Side-chain swaps in a minibinder against an archaeal DUF1844 domain-containing protein

Sequence of the target, an archaeal DUF1844 domain-containing protein: MFQDKETETFFTVVHMFQRSAMANLGLLEHPEGGLKFNFSEAKDIIDILRMLQNKTQGNLDASAEAMLKGVISELQMQFMQGPKRKKRMEEEEANMQNVRQTFENPRQAPVEDVSSEE

Sequence of the starting minibinder, the first reference: SLSYFMFETSFVLKHGGPESKKALADILKPYLERFENGEEALDEDEKKIAKKYGYDPAEITKNRIDLIKLMIEELENN

Folding the sequences together gives this model.
């Protein structure tokens, strides 16, 4: 698809930012571990990609331009869906914690310091 | 879901081997055929949230279809 090495390198950078945005939208394991949501950071990264789109206007071939537009468009969609995704995940974690507490505190459990072990 | 597979494409393009690239392209192609035959590329929730934030669902649809075509081409040629 890409006609030259500079365009290929450019999309290496684009995909690095894409993955970073996704890691702040609960779609990838975060570098700090687990699934995280940081909508301010995700927005900043999407704005960086928009800046790159603006600064490369007229300098990308049609295929590269369309791919960059598509990447930004999909990230924007995921950003807009982020709050609903976060809420659903928080509800799922609460359910799992309730189940865990039931098993970790049976009628006969030796509960000397359960909170410190958890 | 289509979003999951589109999400995986950037990883597979960067780190995947020929077998993974072919497998993902084979998954994406039926979606593209369905959209080219008139099936809506955005579901109802996606259309609603796009409108809520002031985006044109038709433009997002075009961008998604164009992106899927490009991803398939990259997966098959690299």
């Amino acid at each position: 698809m890409f006609q030259d090495k500079e365009t290929e390198t450019f999309f290496t950078v684009v995909h690095m930012f894409q993955r970073s945005a996704m890691a702040n939208l609960g779609l990838l394991e975060h570098p700090e571990g687990g699934l995280k949501f940081n909508f301010s950071e995700a927005k900043d990264i999407i704005d960086i990609l928009r800046m790159l789109q603006n600064k490369t206007q007229g300098n990308l071939d049609a295929s590269a331009e369309a791919m960059l537009k598509g990447v930004i468009s999909e990230l924007q969609m995921q950003f807009m869906q982020g709050p609903k995704r976060k809420k659903r995940m928080e509800e799922e974690e609460a359910n799992m914690q309730n189940v865990r507490q039931t098993f970790e505190n049976p009628r006969q459990a030796p509960v000397e310091d359960v909170s410190s072990e958890e | 879901s289509l979003s999951y597979f589109m999400f995986e494409t950037s990883f597979v393009l960067k780190h995947g081997g020929p077998e993974s690239k072919k497998a993902l392209a084979d998954i994406l192609k039926p979606y593209l055929e369905r959209f080219e035959n008139g099936e809506e590329a955005l579901d109802e929730d996606e259309k609603k949230i796009a409108k809520k934030y002031g985006y044109d669902p038709a433009e997002i649809t075009k961008n998604r279809i164009d992106l899927i075509k490009l991803m398939i081409e990259e997966l098959e040629n690299n």

All structures and binding outcomes described here are computed, not measured.

(1) In S3D+L67D, aspartates replace binder Ser3, which grazes target Gln78, and Leu67, which rests on target Met67 and Gly70. With both in place, the binder is predicted to match the reference, which is retained. The pose shifts: Asp3 reaches target Met22, Leu27, Glu74 and Gln78, while Asp67 keeps only Gly70. The added contacts may offset lost packing and repulsion between Asp3 and target Glu74.

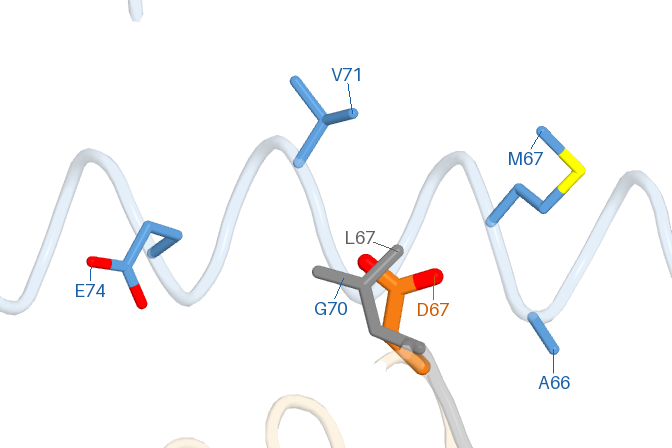
L67D beside target Ala66, Met67, Gly70, Val71 and Glu74, with the old side chain gray, the new one orange and target residues blue. The close-ups each come from a single predicted structure, whose polar contacts are dashed; the text goes by what most predictions agree on, which may be fewer bonds.

(2) Y55Q+E73M changes binder Tyr55, a loop residue that hydrogen-bonds to target Arg50 and Gln76 and lies against Met80, and binder Glu73, which has no steady contact. For this mutant, predicted binding strength shrinks. Gln55 only brushes Gln76 and Met80, and Met73 finds no partner, so losing the aromatic ring is the likelier cause.

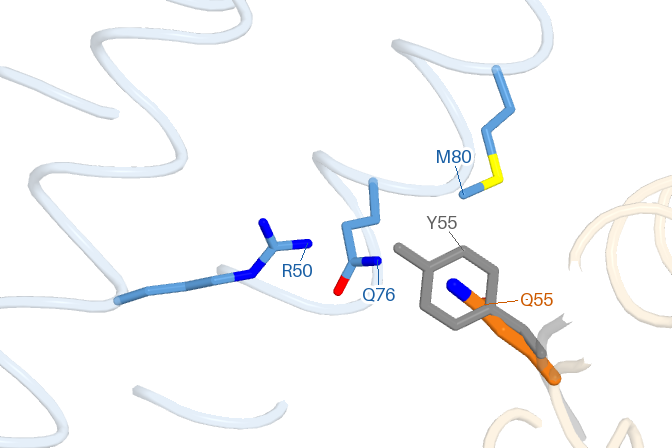
Y55Q with target Arg50, Gln76 and Met80.

(3) A50V+R64K alters binder Ala50 in helix 3, which skims target Met77 and Met80, and Arg64 in helix 4, which forms a salt bridge with target Glu74. The mutant is expected to bind far more loosely than the reference. Val50 meets Met77, but binder Ile60 loses it, and Lys64 touches Glu74 without bridging. Lysine may lack the reach of arginine, or valine may crowd its neighbors.

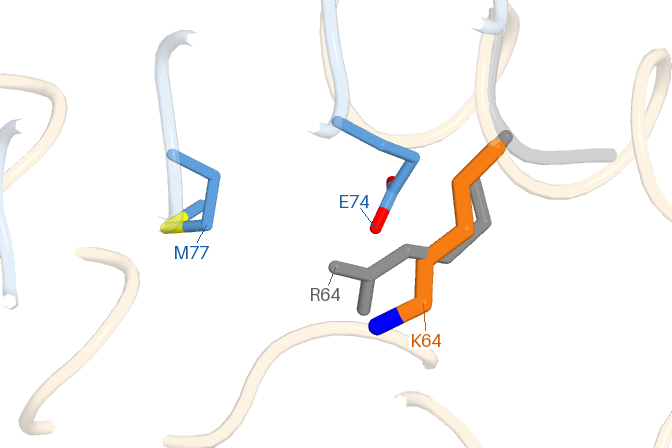
R64K with target Glu74 and Met77.

(4) F7R+L70A replaces binder Phe7, which contacts target Met22 from helix 1, and Leu70, which covers target Ser63, Ala66 and Met67 from helix 4. According to the prediction, the pair makes the binder much worse at holding the target. Arg7 keeps Met22 and adds target Leu28 and a hydrogen bond to the Leu27 backbone, while Ala70 retains only Met67. These gains probably cannot repay the loss of two large hydrophobic groups.

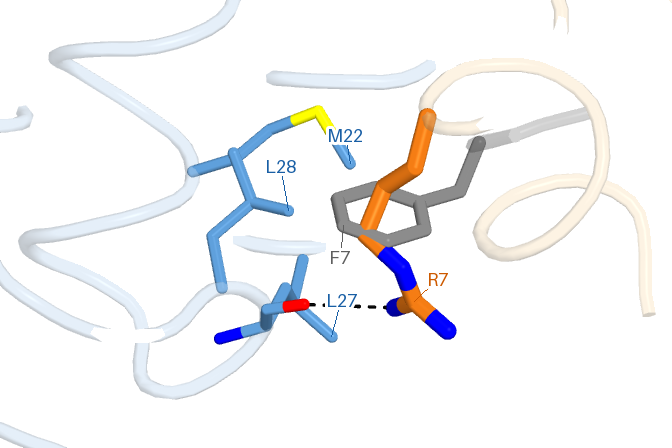
F7R with target Met22, Leu27 and Leu28.

(5) L42I+L67R exchanges binder Leu42, a loop residue just reaching target Met77, and Leu67 in helix 4, over target Met67 and Gly70. Introduced into this binder, the pair is a large setback for predicted binding. Ile42 has no steady contact, whereas Arg67 keeps its partners and adds target Val71. A long, positively charged side chain may be costly to bury on this nonpolar patch.

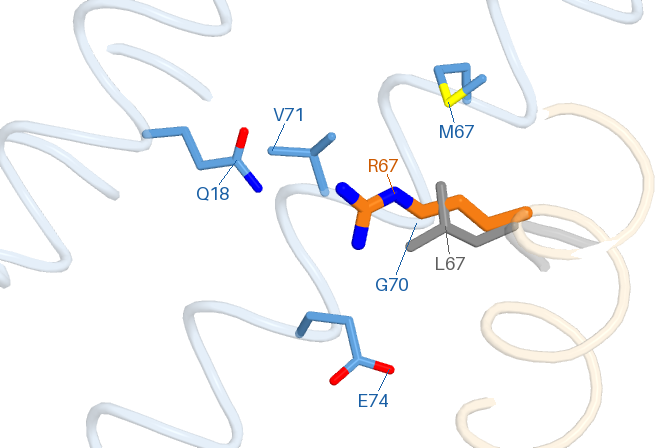
L67R with target Gln18, Met67, Gly70, Val71 and Glu74.

(6) M6I+E74F swaps binder Met6, which leans on target Glu74, and the binder's own Glu74 in helix 4, which touches target Met1 and hydrogen-bonds to its backbone. With these swaps, the binder is predicted to outperform the reference, and it becomes the new one. Ile6 keeps the same partner, and Phe74 nestles against target Met1, Phe2 and Met67. Binder Leu13 and Met71 join this cluster. Burying these hydrophobic groups plausibly outweighs the lost hydrogen bond, although neither swap is tested alone.

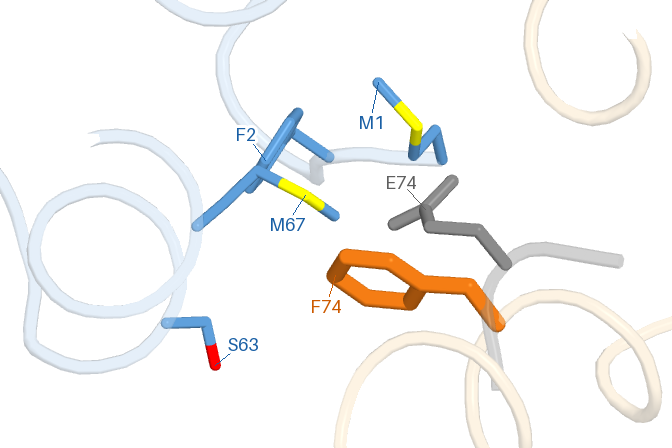
E74F with target Met1, Phe2, Ser63 and Met67.

(7) L67P+F74L changes binder Leu67, on target Met67 and Gly70, and Phe74, on target Met1, Phe2 and Met67. For this mutant, modelled binding weakens. In a shifted pose, Pro67 touches target Ala66 and Gly70, and Leu74 reaches only Met1. Proline probably distorts helix 4, and leucine covers less of the cluster than the ring does.

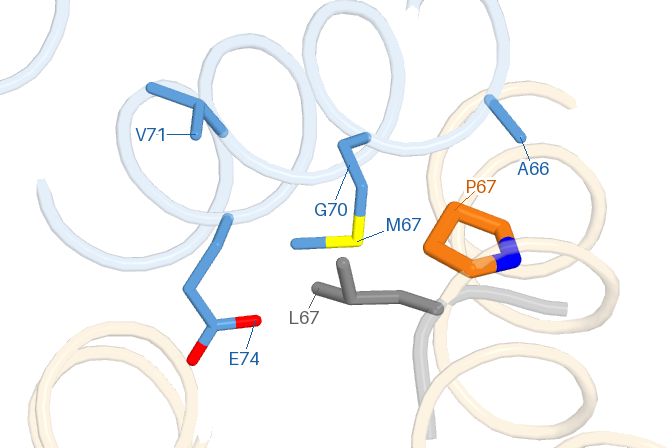
L67P with target Ala66, Met67, Gly70, Val71 and Glu74.

(8) L13A+D45K replaces binder Leu13 in helix 1, which contacts target Met1, and Asp45 in helix 3, which is salt-bridged to target Lys84. Binding is computed to be far looser than for the reference. Neither new residue holds a steady contact, and binder Met71 leaves target Met67. A thinner hydrophobic cluster and the charge reversal near Lys84 may both contribute.

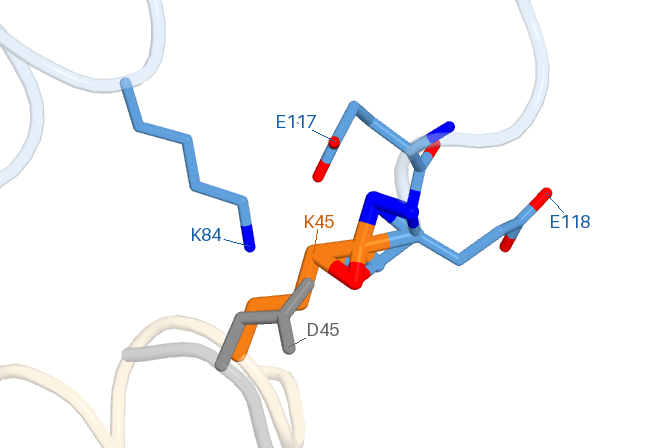
D45K with target Lys84, Glu117 and Glu118.

(9) I6Y+F11W enlarges two residues of binder helix 1: Ile6, against target Glu74, and Phe11, against target Arg19. The prediction makes this binder worse at holding the target. Tyr6 moves onto target Gln18, Met67 and Val71, Trp11 has no steady partner, and binder Phe7 loses target Met22 and Glu74. The extra bulk may disturb how the helix sits.

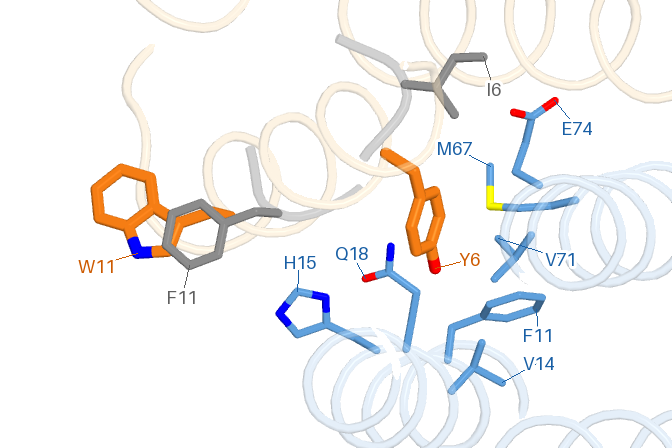
I6Y+F11W with target residues including Gln18, Met67, Val71 and Glu74.

(10) E46L+I60P alters binder Glu46 in helix 3 and Ile60 in helix 4, both of which touch target Met77. Together the swaps are a severe setback for predicted binding. The complex cannot be modelled reliably, so no new contacts can be assigned. Disruption of helix 4 by proline is one possible cause.

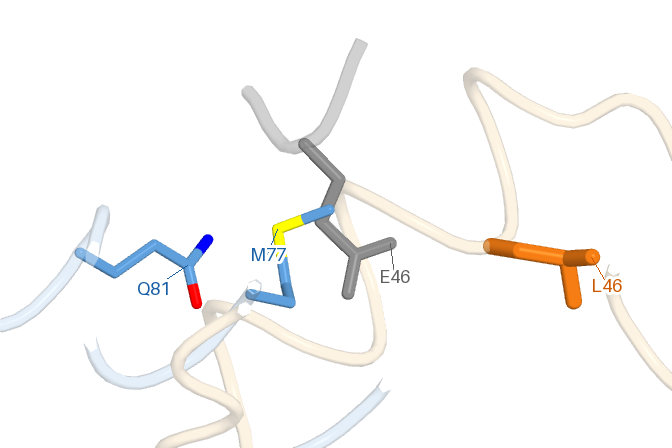
E46L laid onto the reference pose, with target Met77 and Gln81.

(11) E46D+L70N shortens binder Glu46, on target Met77, and puts an amide in place of Leu70, on target Ser63, Ala66 and Met67. With both in place, the binder is predicted to fall far short of the reference. Asp46 keeps Met77 and hydrogen-bonds to target Gln81, while Asn70 bonds to Ser63 but gives up Ala66 and Met67. Hydrogen bonds appear to be a poor substitute for nonpolar packing here.

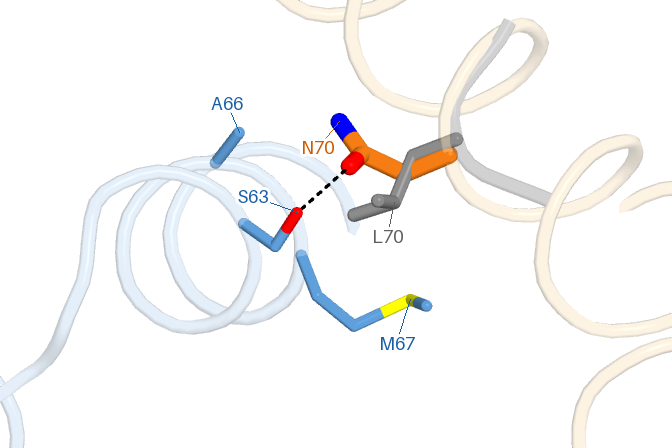
L70N with target Ser63, Ala66 and Met67.

(12) E46W+Y55H changes binder Glu46, beside target Met77, and Tyr55, which lies on target Gln76 and Met80. For this mutant, computed binding strength drops sharply. No trustworthy pose emerges, so contacts cannot explain the result. Tryptophan may be hard to accommodate, or the smaller, more polar histidine may cover Met80 poorly.

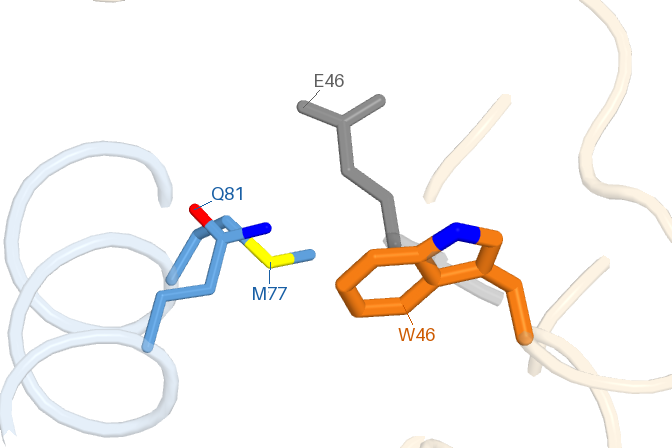
E46W laid onto the reference pose, with target Met77 and Gln81.

(13) Y55W+L70V replaces binder Tyr55, on target Gln76 and Met80, and Leu70, on target Ser63, Ala66 and Met67. The mutant is expected to bind more tightly than the reference and takes its place. The pose shifts, and Trp55 spans target Lys43, Ile46, Gln76, Phe79 and Met80, while Val70 keeps Ser63 and Met67. Binder Ser3 also gains target Met22 and a backbone hydrogen bond with target Gln18. The broad indole probably buries more surface while valine preserves a nonpolar contact, but their effects are not separated.

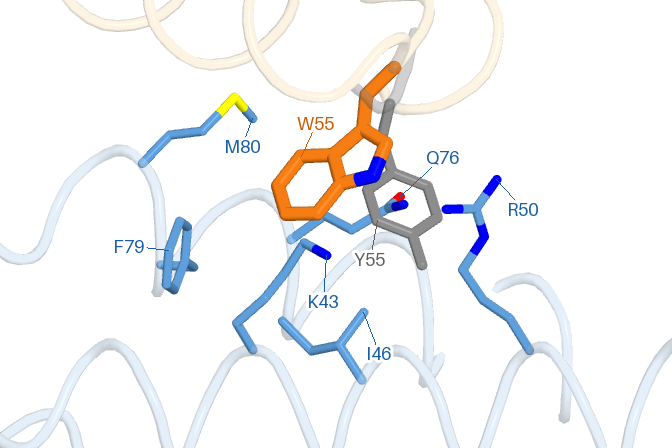
Y55W with target Lys43, Ile46, Arg50, Gln76, Phe79 and Met80, the old binder laid onto the new pose.

(14) I49M+I60L exchanges binder Ile49 in helix 3, now on target Phe79 and Met80, and Ile60, now on target Ser73 and Gln76. According to the prediction, the binder holds the target less well. The pose moves, leaving Met49 with Met80 alone and Leu60 on target Met77. Since both swaps stay hydrophobic, side-chain shape seems to matter.

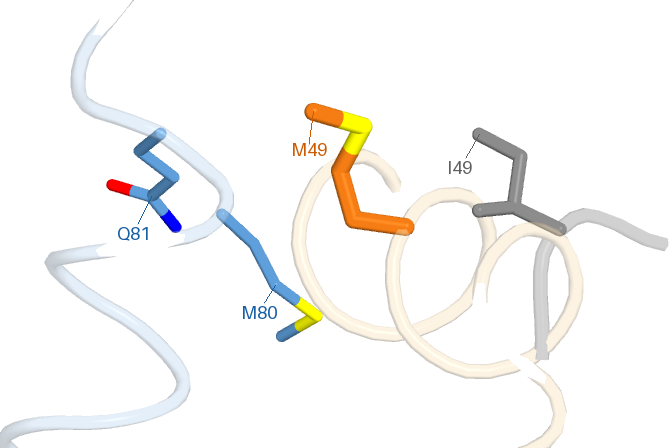
I49M with target Met80 and Gln81, the old binder laid onto the new pose.

(15) E46G+I49R alters binder Glu46, against target Met80 and Gln81, and Ile49, against target Phe79 and Met80. In this binder, the pair is a setback for modelled binding. Gly46 scarcely reaches Met80. Arg49 hydrogen-bonds to the Met80 backbone but loses Phe79 and approaches target Lys84. Charge repulsion, reduced packing and a more flexible helix are all plausible costs.

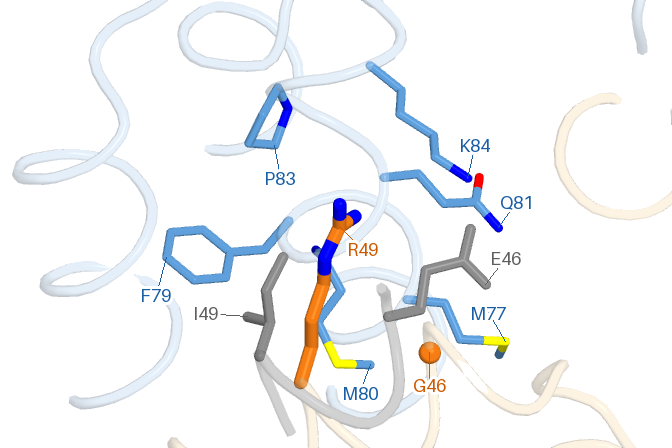
E46G+I49R with target Met77, Phe79, Met80, Gln81, Pro83 and Lys84.

(16) D45L+E46Y replaces binder Asp45, paired with target Lys84, and Glu46, on target Met80 and Gln81. With these swaps, predicted binding roughly matches the reference, which is kept. Leu45 makes no steady contact, and binder Asp43 also loses its bridge to Lys84, but Tyr46 covers target Met77, Met80 and Gln81. Aromatic packing may compensate for the missing salt bridges.

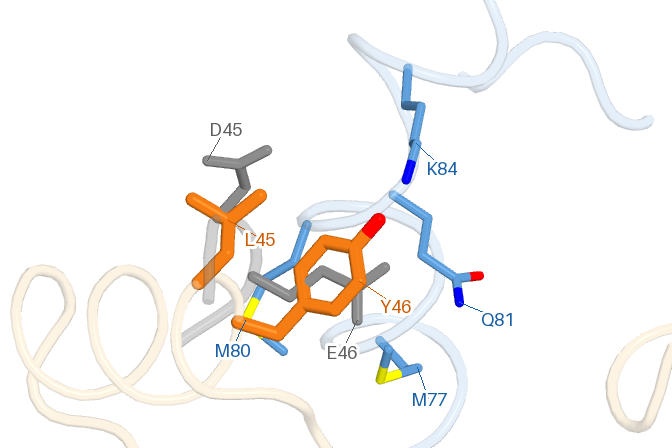
D45L+E46Y with target Met77, Met80, Gln81 and Lys84.

(17) S1G+L67F changes binder Ser1, in slight contact with target Glu74 and Gln78, and Leu67, on target Met67 and Gly70. For this mutant, predicted affinity declines. Phe67 adds target Val71 and Glu74, yet Gly1 has no steady contact and binder Ser3 loses its backbone hydrogen bonds with target Gln18 and Glu74. Either the ring or a looser terminus may unsettle helix 1.

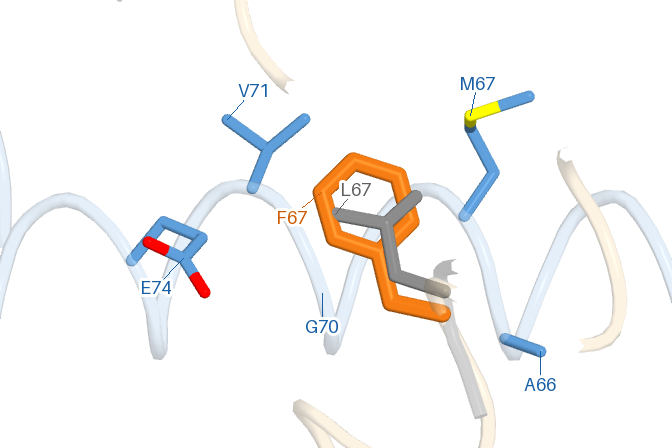
L67F with target Ala66, Met67, Gly70, Val71 and Glu74.

(18) S1R+W55I swaps binder Ser1, at the edge of target Glu74 and Gln78, and Trp55, which covers target Lys43, Ile46, Gln76, Phe79 and Met80. The mutant is computed to bind more loosely than the reference. The pose shifts, Ile55 keeps only Gln76 and Met80, and Arg1 comes close to target Arg85. Both the smaller footprint and the like charges probably count against it.

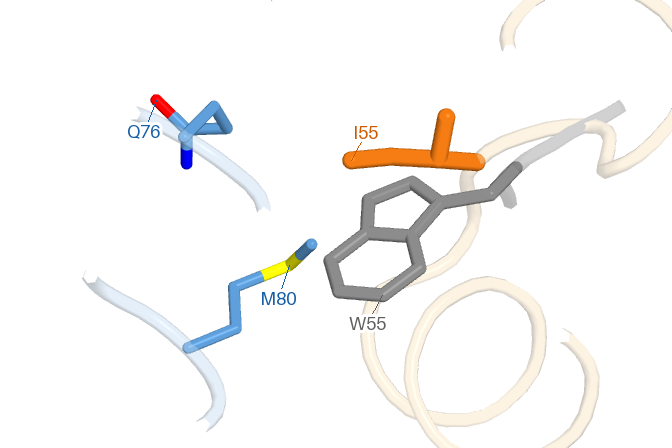
W55I with target Gln76 and Met80, the old binder laid onto the new pose.

The best design overall carries M6I+Y55W+L70V+E74F, from mutants 6 and 13. Its interface is modelled with confidence, and it is predicted to bind far better than the starting minibinder.

Its sequence: SLSYFIFETSFVLKHGGPESKKALADILKPYLERFENGEEALDEDEKKIAKKYGWDPAEITKNRIDLIKVMIEFLENN

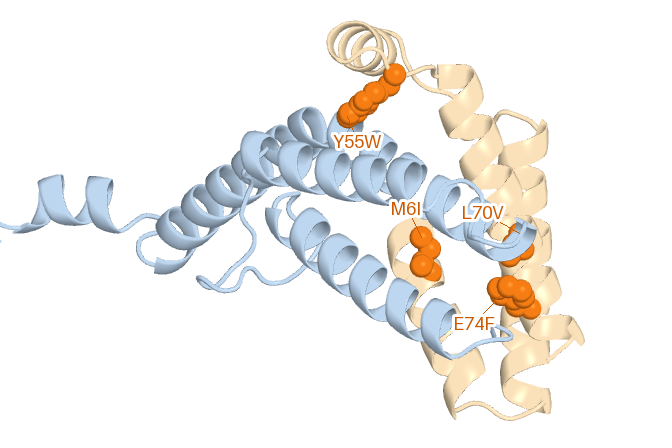
The whole final complex, with the target pale blue, the binder pale orange and side chains that differ from the start as orange spheres.

Because the swaps come in pairs, preferences at single positions are inferences. The predictions favor large aromatics at two binder sites: tryptophan at 55, on the target patch around Ile46, Phe79 and Met80, and phenylalanine at 74, against target Met1, Phe2 and Met67. Elsewhere they favor medium-sized aliphatic residues, namely binder Ile6, Leu13, Ile49, Ile60, Leu67 and Val70, along with Phe7 facing target Met22. Complementary charges accompany this packing, with binder Arg64 opposite target Glu74 and binder Asp43 and Asp45 opposite target Lys84, although the bridges to Lys84 appear dispensable when tyrosine occupies position 46.

The predictions disfavor proline in binder helix 4, positive charge near target Lys84 or Arg85, smaller residues at binder position 55, alanine or asparagine at 70, and added bulk at 6 and 11 or at 67. New hydrogen bonds do not rescue the mutants that give up hydrophobic coverage.